Student: The target is a nucleotidyltransferase domain protein from Parabacteroides: MRTKEECTKLINSYKQKLQQEYGIRSLRILGSMARNEQTENSDVDICIEAEPTGLIRFAGLKRFFEELLGCSVDLVRFNDNMDSFFKKQIEKDGFFVF

The starting binder is an antibody Fv: VH: EVKLEESGGGLVQPGGSMKLSCAASGFTFSSYFMDWVRQSPEKGLEWVAEIRVKGNNYAIHYAESVKGRFTVSRDDSKSSVYLQMNSLRAEDTGIYYCSGAGREYWGQGTLVTVSA VL: QVVLTQSPGIMSASPGEKVTITCSASSSVQFFYWFQQKPGTSPKLWIYSASLLKSGVPARFRGSGSGTSYSLTISRMEAEDAATYYCQQASFGTSTFGGGTKLEIK

Folding the sequences together gives this model.
Amino acid sequence: MRTKEECTKLINSYKQKLQQEYGIRSLRILGSMARNEQTENSDVDICIEAEPTGLIRFAGLKRFFEELLGCSVDLVRFNDNMDSFFKKQIEKDGFFVF
Amino acid sequence: EVKLEESGGGLVQPGGSMKLSCAASGFTFSSYFMDWVRQSPEKGLEWVAEIRVKGNNYAIHYAESVKGRFTVSRDDSKSSVYLQMNSLRAEDTGIYYCSGAGREYWGQGTLVTVSA
Amino acid sequence: QVVLTQSPGIMSASPGEKVTITCSASSSVQFFYWFQQKPGTSPKLWIYSASLLKSGVPARFRGSGSGTSYSLTISRMEAEDAATYYCQQASFGTSTFGGGTKLEIK
């Protein structure tokens, strides 16, 4: 099973592309992987802060991470309108990759 | 320890059919995409197919050379991936590997020989 | 479909010699890998993300390149480095391999 550290290394190998082409300002791993508690869960949870983008860019970014990591990815965007309880959980438990 | 073990290879006549199996252990099989890759002395390594996971509705991709003749499937409860090969041709001869977890894990391969 | 062309097909190097193997793509690729394979064994992932060494790969190996032009370099050839090296690109569910480079020790 891929670790948080391995995912971080993979993601950071494309940091410049992610920042320049996708406008990502920061990226966090969430959920069980962020807590080192992953089980037989098939998804990696990723949260990004990014410049506003169209749906096509966001779907392309999900495909990019899935190809990079070889597993299904759940991608969410951090924004001011998200549920306040969920927002606090991300701020508490999210692991910054960059 | 991660292990991938292919089986089901052998001798088959052109036009025949064969089903390969790959049993996985030592990692979270259901979380990772799985691939079939084959190898021959003449062509080296050749990617054959990929099957994704439940979160992707088990999406499948095939190399053009096998599309319509080969079918990949997986059974997550048995940690296994399969390759059904139909309408076999001499150029399908080779060692067939299963590979997973971002190309990190490879089996030992199983030999398929298509010969009259 | 992206065609990967490796060069040379076969080469020899003396111990301590610098080795460079190249892989050219017919169009720009997103994900790029190198594999090492010795006779009678399965391929091993050697370099991923074009430049990151897989755990256990000696530091004398280096991967570089972007777009359509990639290379694998060994700063000082050692006998254990004799093997066949394959490049691979991946693009959203499909992939292709180069034809391989057989590296022999003199």

What does the site look like?

Tutor: It spans helical residues from Glu6 to Lys17 and from Arg63 to Leu69, plus loops around Arg2, Glu40 and Gly70. Target residues have no prefix, while H: and L: mark the binder's heavy and light chains, each numbered sequentially. All the structures and binding effects here are computed, not measured.

Student: The first candidate has serine in place of H:Phe33 and phenylalanine in place of L:Leu52. How does it fare?

Tutor: It is far less likely to bind than the start, by the model. In CDR-H1, H:Phe33 rests against Glu66, Gly70 and Cys71, with a backbone hydrogen bond to Gly70. Losing that ring may be costly, but the candidate cannot be placed reliably, and two things change together.

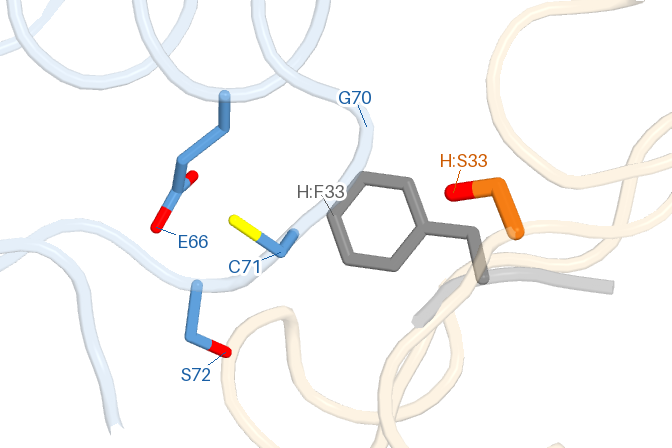
Serine in place of H:Phe33 near Glu66, Gly70 and Cys71, with the old side chain gray, the new one orange and target residues blue. These views use one predicted model apiece and draw its polar contacts as dashes; the description keeps to bonds found in a majority of the models.

Student: What about phenylalanine in place of L:Leu52 alone?

Tutor: That is a predicted gain, and becomes the running best. Both side chains lie against Ser13 from CDR-L2, so the contacts don't explain the improvement. It does implicate H:Ser33 in the previous loss.

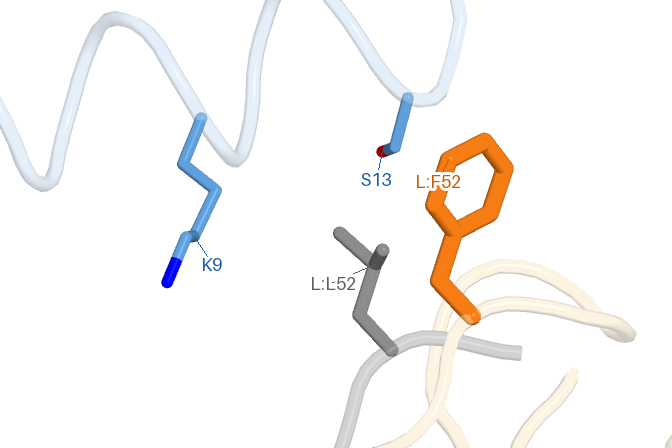
Phenylalanine in place of L:Leu52, beside Lys9 and Ser13.

Student: Suppose we add leucine in place of H:Ser31, serine in place of H:Phe33 and threonine in place of L:Ser49?

Tutor: A large predicted loss follows. H:Ser31 hydrogen-bonds to the Asn41 backbone and L:Ser49 to Ser13, but their replacements' contacts are uncertain. Removing the H:Phe33 ring is again a suspect.

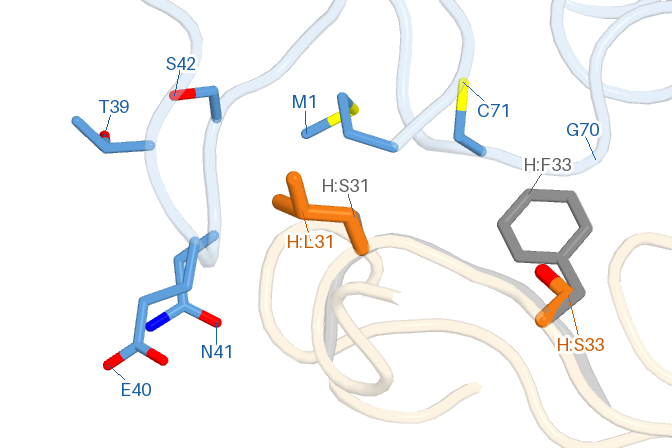
Leucine in place of H:Ser31 and serine in place of H:Phe33, overlaid on the earlier pose near Asn41, Gly70 and Cys71.

Student: And glutamate in place of L:Gln30, with leucine in place of L:Phe52?

Tutor: The pair is predicted to be deleterious. In CDR-L1, L:Glu30 trades a backbone hydrogen bond to Tyr14 for a Lys17 salt bridge and contact with Phe64. Leucine still meets Ser13, but undoes the earlier gain, which may account for the loss.

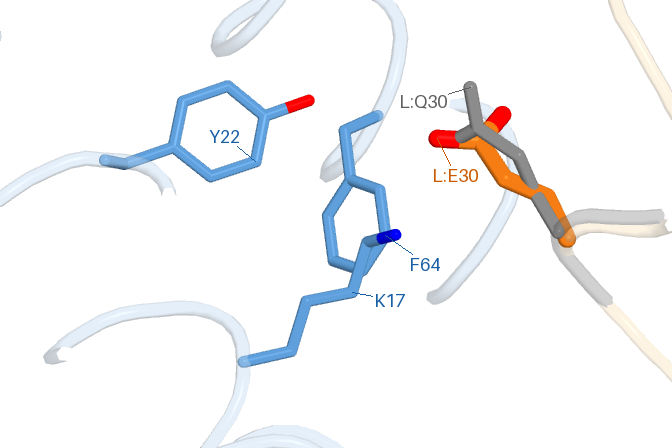
Glutamate in place of L:Gln30, with Lys17, Tyr22 and Phe64.

Student: What does tryptophan in place of L:Phe31 do?

Tutor: It makes binding much less likely, by the model. This CDR-L1 phenylalanine sits among Tyr14, Phe64, Glu67 and Leu68, a largely hydrophobic patch. Tryptophan may be too bulky there, though no dependable structure shows it.

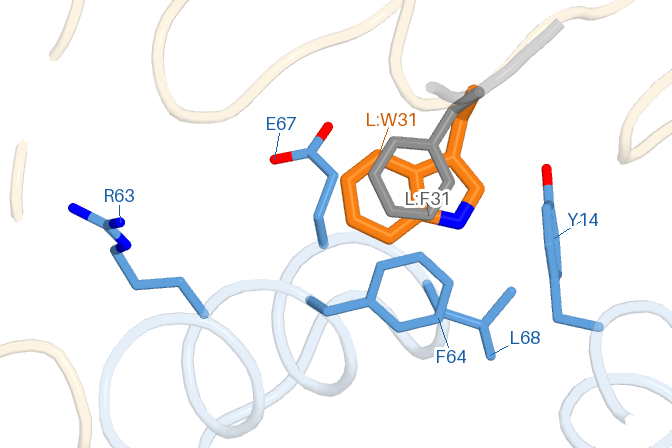
Tryptophan in place of L:Phe31, overlaid on the earlier pose among Tyr14, Phe64, Glu67 and Leu68.

Student: How about lysine in place of H:Asn56 and asparagine in place of L:Phe52?

Tutor: Together they are predicted to be strongly deleterious. They remove a CDR-H2 amide that hydrogen-bonds to Glu66 and the ring against Ser13. Lysine might seem suited to a nearby glutamate, but the complex is too uncertain to judge either substitution.

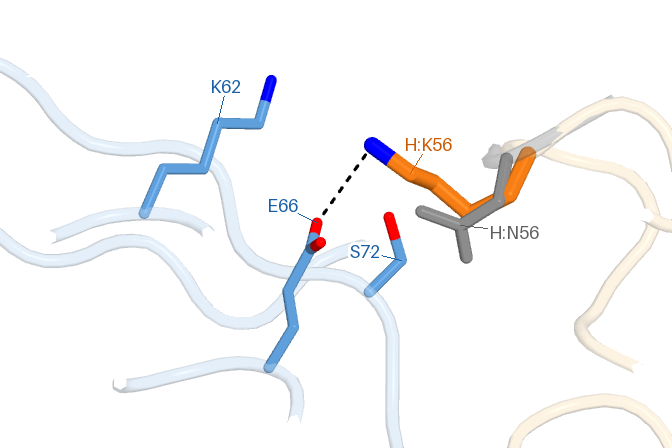
Lysine in place of H:Asn56, near Lys62, Glu66 and Ser72.

Student: What happens with proline in place of H:Gly102 and glutamate in place of L:Gln30?

Tutor: This candidate is more likely to bind, by the model, and both substitutions join the running best. In CDR-H3, glycine only grazes Arg2, whereas proline presses against Leu69 and Gly70 and may stiffen the loop. L:Glu30 keeps the backbone bond to Tyr14 while adding the Lys17 salt bridge and Phe64 contact. H:Ser30 also gains hydrogen bonds to Glu40. This comparison cannot divide the credit.

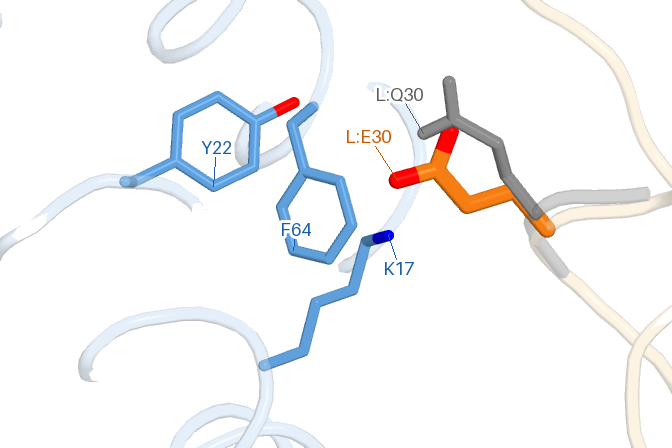
Glutamate in place of L:Gln30, near Lys17, Tyr22 and Phe64.

Student: Next, serine in place of H:Thr28, glycine in place of L:Ser49 and serine in place of L:Phe52?

Tutor: The combination is predicted to be neutral, and is not kept. H:Ser28 still contacts Met1 and Glu40 and adds a hydrogen bond to the Met1 backbone. Both smaller light-chain residues nearly lose touch with Ser13, and H:Ser30 loses hydrogen bonds. New contacts, L:Phe32 with Tyr14 and L:Tyr48 with Ser13, may compensate.

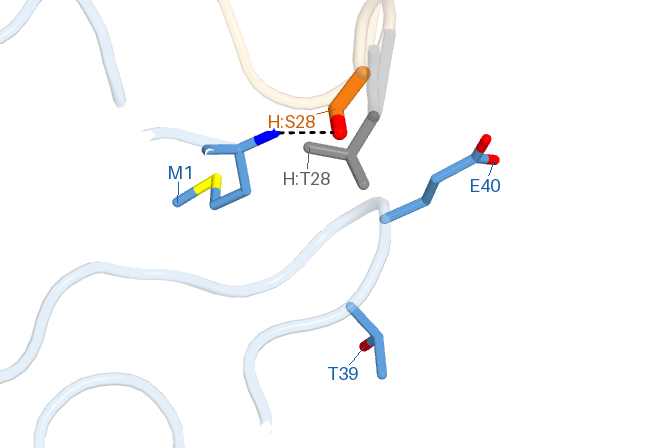
Serine in place of H:Thr28, beside Met1, Thr39 and Glu40.

Student: And phenylalanine in place of H:Ser30, with asparagine in place of H:Gly55?

Tutor: Predicted binding is about the same, so the running best stands. The ring exchanges hydrogen bonds to Glu40 and Asn41 for packing against Glu40 and Ser42. In CDR-H2, where glycine just brushes Ser72, asparagine hydrogen-bonds to Ser42 and Asp43. Gains and losses along this loop seem to cancel.

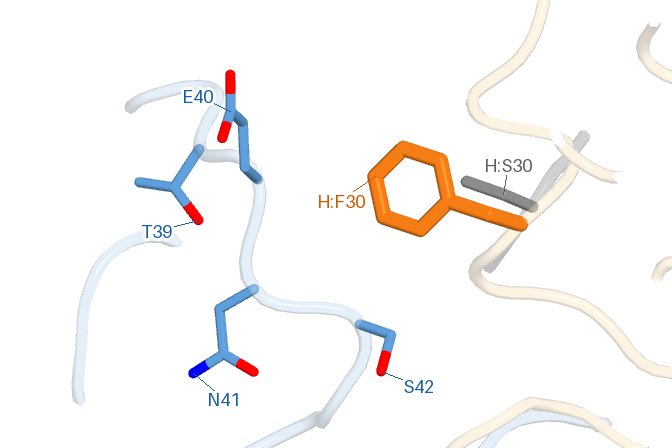
Phenylalanine in place of H:Ser30, along target residues Thr39 to Ser42.

Student: What if those two substitutions come with glutamine in place of H:Ala101?

Tutor: The trio is predicted to be beneficial, and all three carry forward. H:Phe30 and H:Asn55 make the contacts just described, so glutamine makes the difference in this setting. Yet it loses alanine's backbone bond to Arg2 and only skims Arg2, Leu69 and Gly70. Its effect may be indirect, since H:Ser31 now hydrogen-bonds to Arg2.

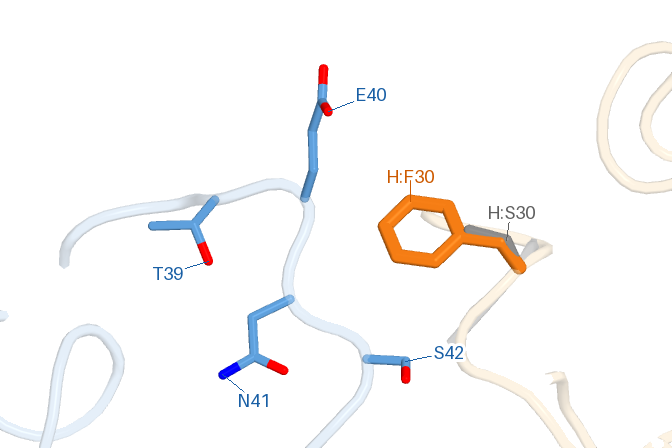
Phenylalanine in place of H:Ser30, with Glu40, Asn41 and Ser42.

Student: How do leucine in place of H:Val53, methionine in place of H:Glu104 and methionine in place of L:Tyr48 fare?

Tutor: They bring a large predicted loss. H:Val53 hardly reaches the target, H:Glu104 sits near the like-charged Glu6, and the framework residue L:Tyr48 leans on Leu10. Any relief of repulsion is apparently outweighed, but without a trustworthy structure the cause stays open.

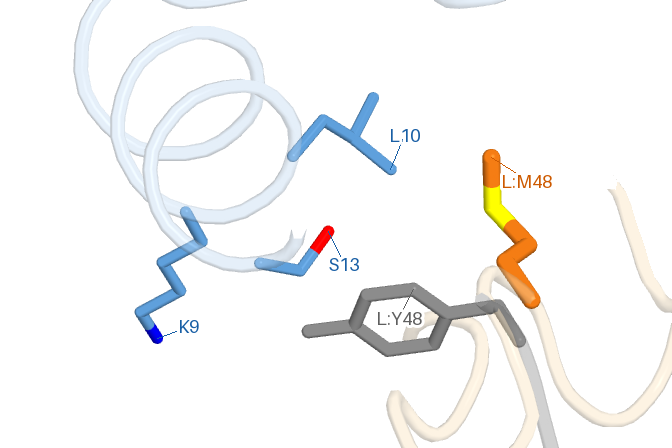
Methionine in place of L:Tyr48, near Lys9, Leu10 and Ser13.

Student: What about serine in place of H:Phe33 with isoleucine in place of H:Gln101?

Tutor: By the model, this is far less likely to bind. Serine keeps the backbone bond to Gly70 and adds another hydrogen bond there, but the packing across Glu66, Gly70, Cys71 and Ser72 disappears. Isoleucine scarcely meets Arg2. Every candidate with H:Ser33 suffers badly, suggesting that a hydrogen bond cannot replace the ring.

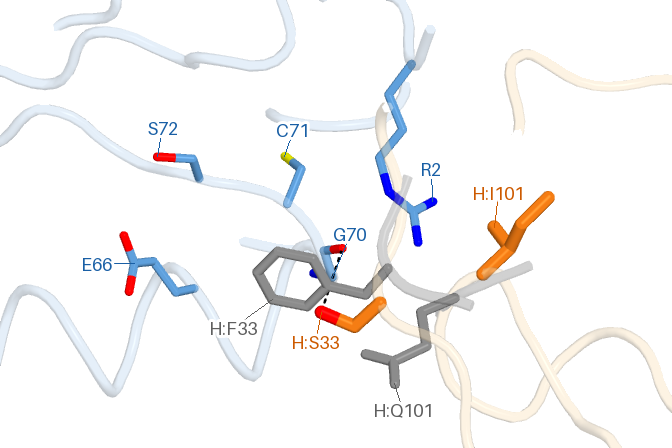
Serine in place of H:Phe33 and isoleucine in place of H:Gln101, with Arg2, Glu66 and Gly70 to Ser72.

Student: And serine in place of H:Phe30, with leucine in place of L:Phe52?

Tutor: That gives a predicted loss. Serine leaves Glu40 and Ser42 without finding a lasting partner, and H:Ser31 loses its backbone bond to Arg2. Leucine touches Lys9 as well as Ser13. Either reversal could contribute.

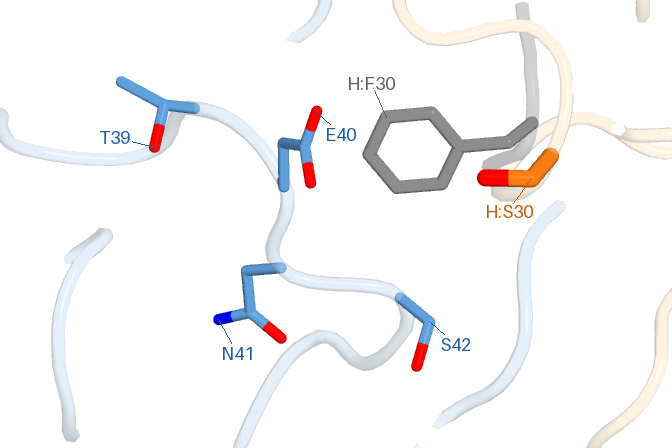
Serine in place of H:Phe30, beside Glu40, Asn41 and Ser42.

Student: What does glutamate in place of H:Tyr105 do?

Tutor: It is predicted to be deleterious. This CDR-H3 tyrosine hydrogen-bonds to the Met1 backbone, while glutamate holds no stable contact, perhaps lacking the reach or the donor group. The bonds from H:Ser31 to Arg2 also go.

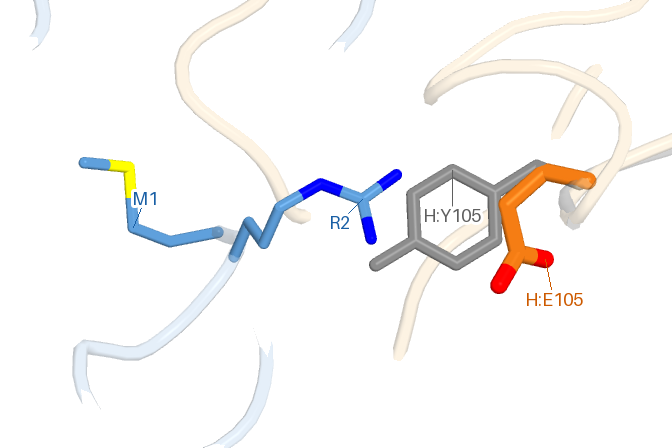
Glutamate in place of H:Tyr105, near Met1 and Arg2.

Student: And asparagine in place of L:Phe31?

Tutor: The predicted loss is large. Asparagine contacts and hydrogen-bonds to Tyr14 but gives up Phe64, Glu67 and Leu68. Taken with tryptophan, this suggests that the patch needs a hydrophobic side chain of about phenylalanine's size.

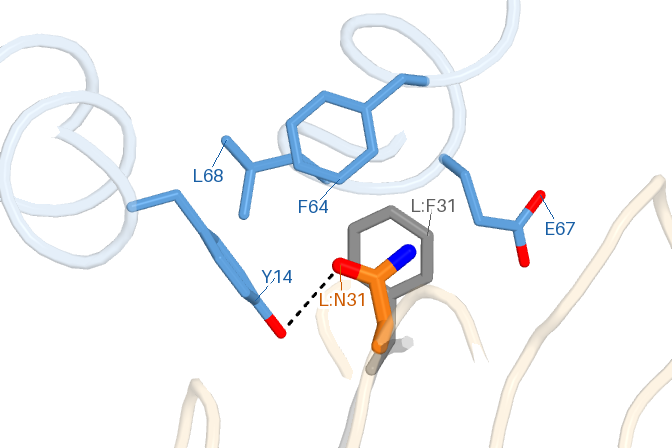
Asparagine in place of L:Phe31, among Tyr14, Phe64, Glu67 and Leu68.

Student: How about glutamine in place of L:Glu30?

Tutor: It is predicted to be neutral, and glutamate stays. Glutamine keeps the backbone bond to Tyr14, contacts Phe64 and replaces the Lys17 salt bridge with a hydrogen bond. The charge thus seems dispensable, which points to H:Pro102 as the likelier source of their shared gain.

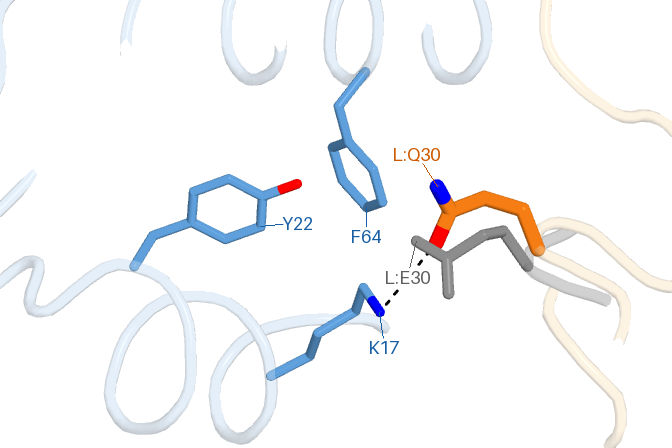
Glutamine in place of L:Glu30, with Lys17, Tyr22 and Phe64.

Student: What comes of tryptophan in place of H:Phe33 and serine in place of H:Gln101?

Tutor: Binding becomes much less likely, by the model. Tryptophan keeps most of phenylalanine's contacts, swapping Ser72 for Glu67, and serine's backbone bonds to Arg2. However, H:Arg52 loses its salt bridge to Glu66, and H:Ser31 its bonds to Arg2. The larger ring may disturb its neighbors, though losing glutamine could matter too.

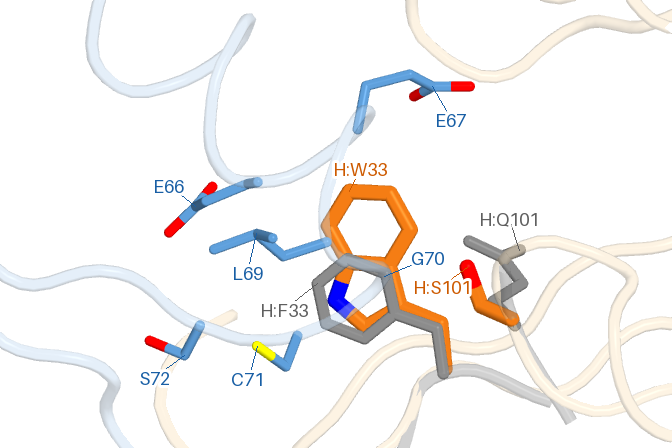
Tryptophan in place of H:Phe33 and serine in place of H:Gln101, near Glu66, Glu67 and Leu69 to Ser72.

Student: And phenylalanine in place of H:Ser31, aspartate in place of H:Asn56 and serine in place of L:Phe92?

Tutor: These are predicted to be strongly deleterious. No convincing complex emerges, so the reasons are inferences. Phenylalanine cannot make serine's side-chain bond to Arg2, aspartate may repel asparagine's partner Glu66, and CDR-L3 loses the ring lying against Arg63.

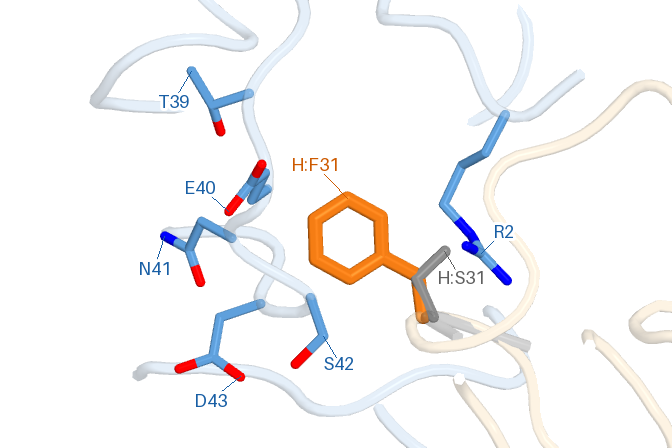
Phenylalanine in place of H:Ser31, overlaid on the earlier pose near Arg2 and Thr39 to Asp43.

Student: Which design is best overall?

Tutor: The tenth candidate, which is far more likely to bind than the start, by the model. It carries H:Phe30, H:Asn55, H:Gln101, H:Pro102, L:Glu30 and L:Phe52: VH: EVKLEESGGGLVQPGGSMKLSCAASGFTFFSYFMDWVRQSPEKGLEWVAEIRVKNNNYAIHYAESVKGRFTVSRDDSKSSVYLQMNSLRAEDTGIYYCSGQPREYWGQGTLVTVSA VL: QVVLTQSPGIMSASPGEKVTITCSASSSVEFFYWFQQKPGTSPKLWIYSASFLKSGVPARFRGSGSGTSYSLTISRMEAEDAATYYCQQASFGTSTFGGGTKLEIK

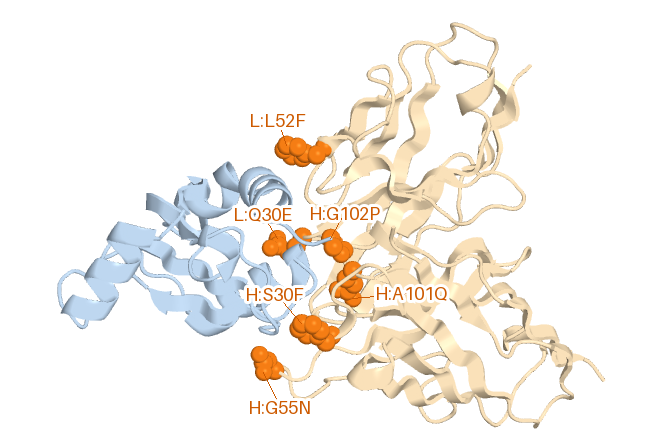
The whole final complex, with the target pale blue, the binder pale orange and side chains that differ from the start as orange spheres.

Student: So what does this target want from a binder?

Tutor: The predictions favor two phenylalanine anchors: L:Phe31 among Tyr14, Phe64 and Leu68, and probably H:Phe33 across Glu66 and Gly70 to Ser72. Around them, they favor H:Tyr105 reaching Met1, H:Pro102 against Leu69, H:Gln101 beside it, and L:Phe52 over leucine at Ser13. The best design also keeps H:Arg52 and H:Asn56 as positive and polar partners for the acidic Glu66 and Glu67 patch, and a small donor, H:Ser31, at Arg2. Either glutamate or glutamine serves beside Lys17.

They disfavor shrinking or enlarging either anchor, trading its packing for a hydrogen bond, and putting an acid in place of H:Tyr105 or, less certainly, H:Asn56.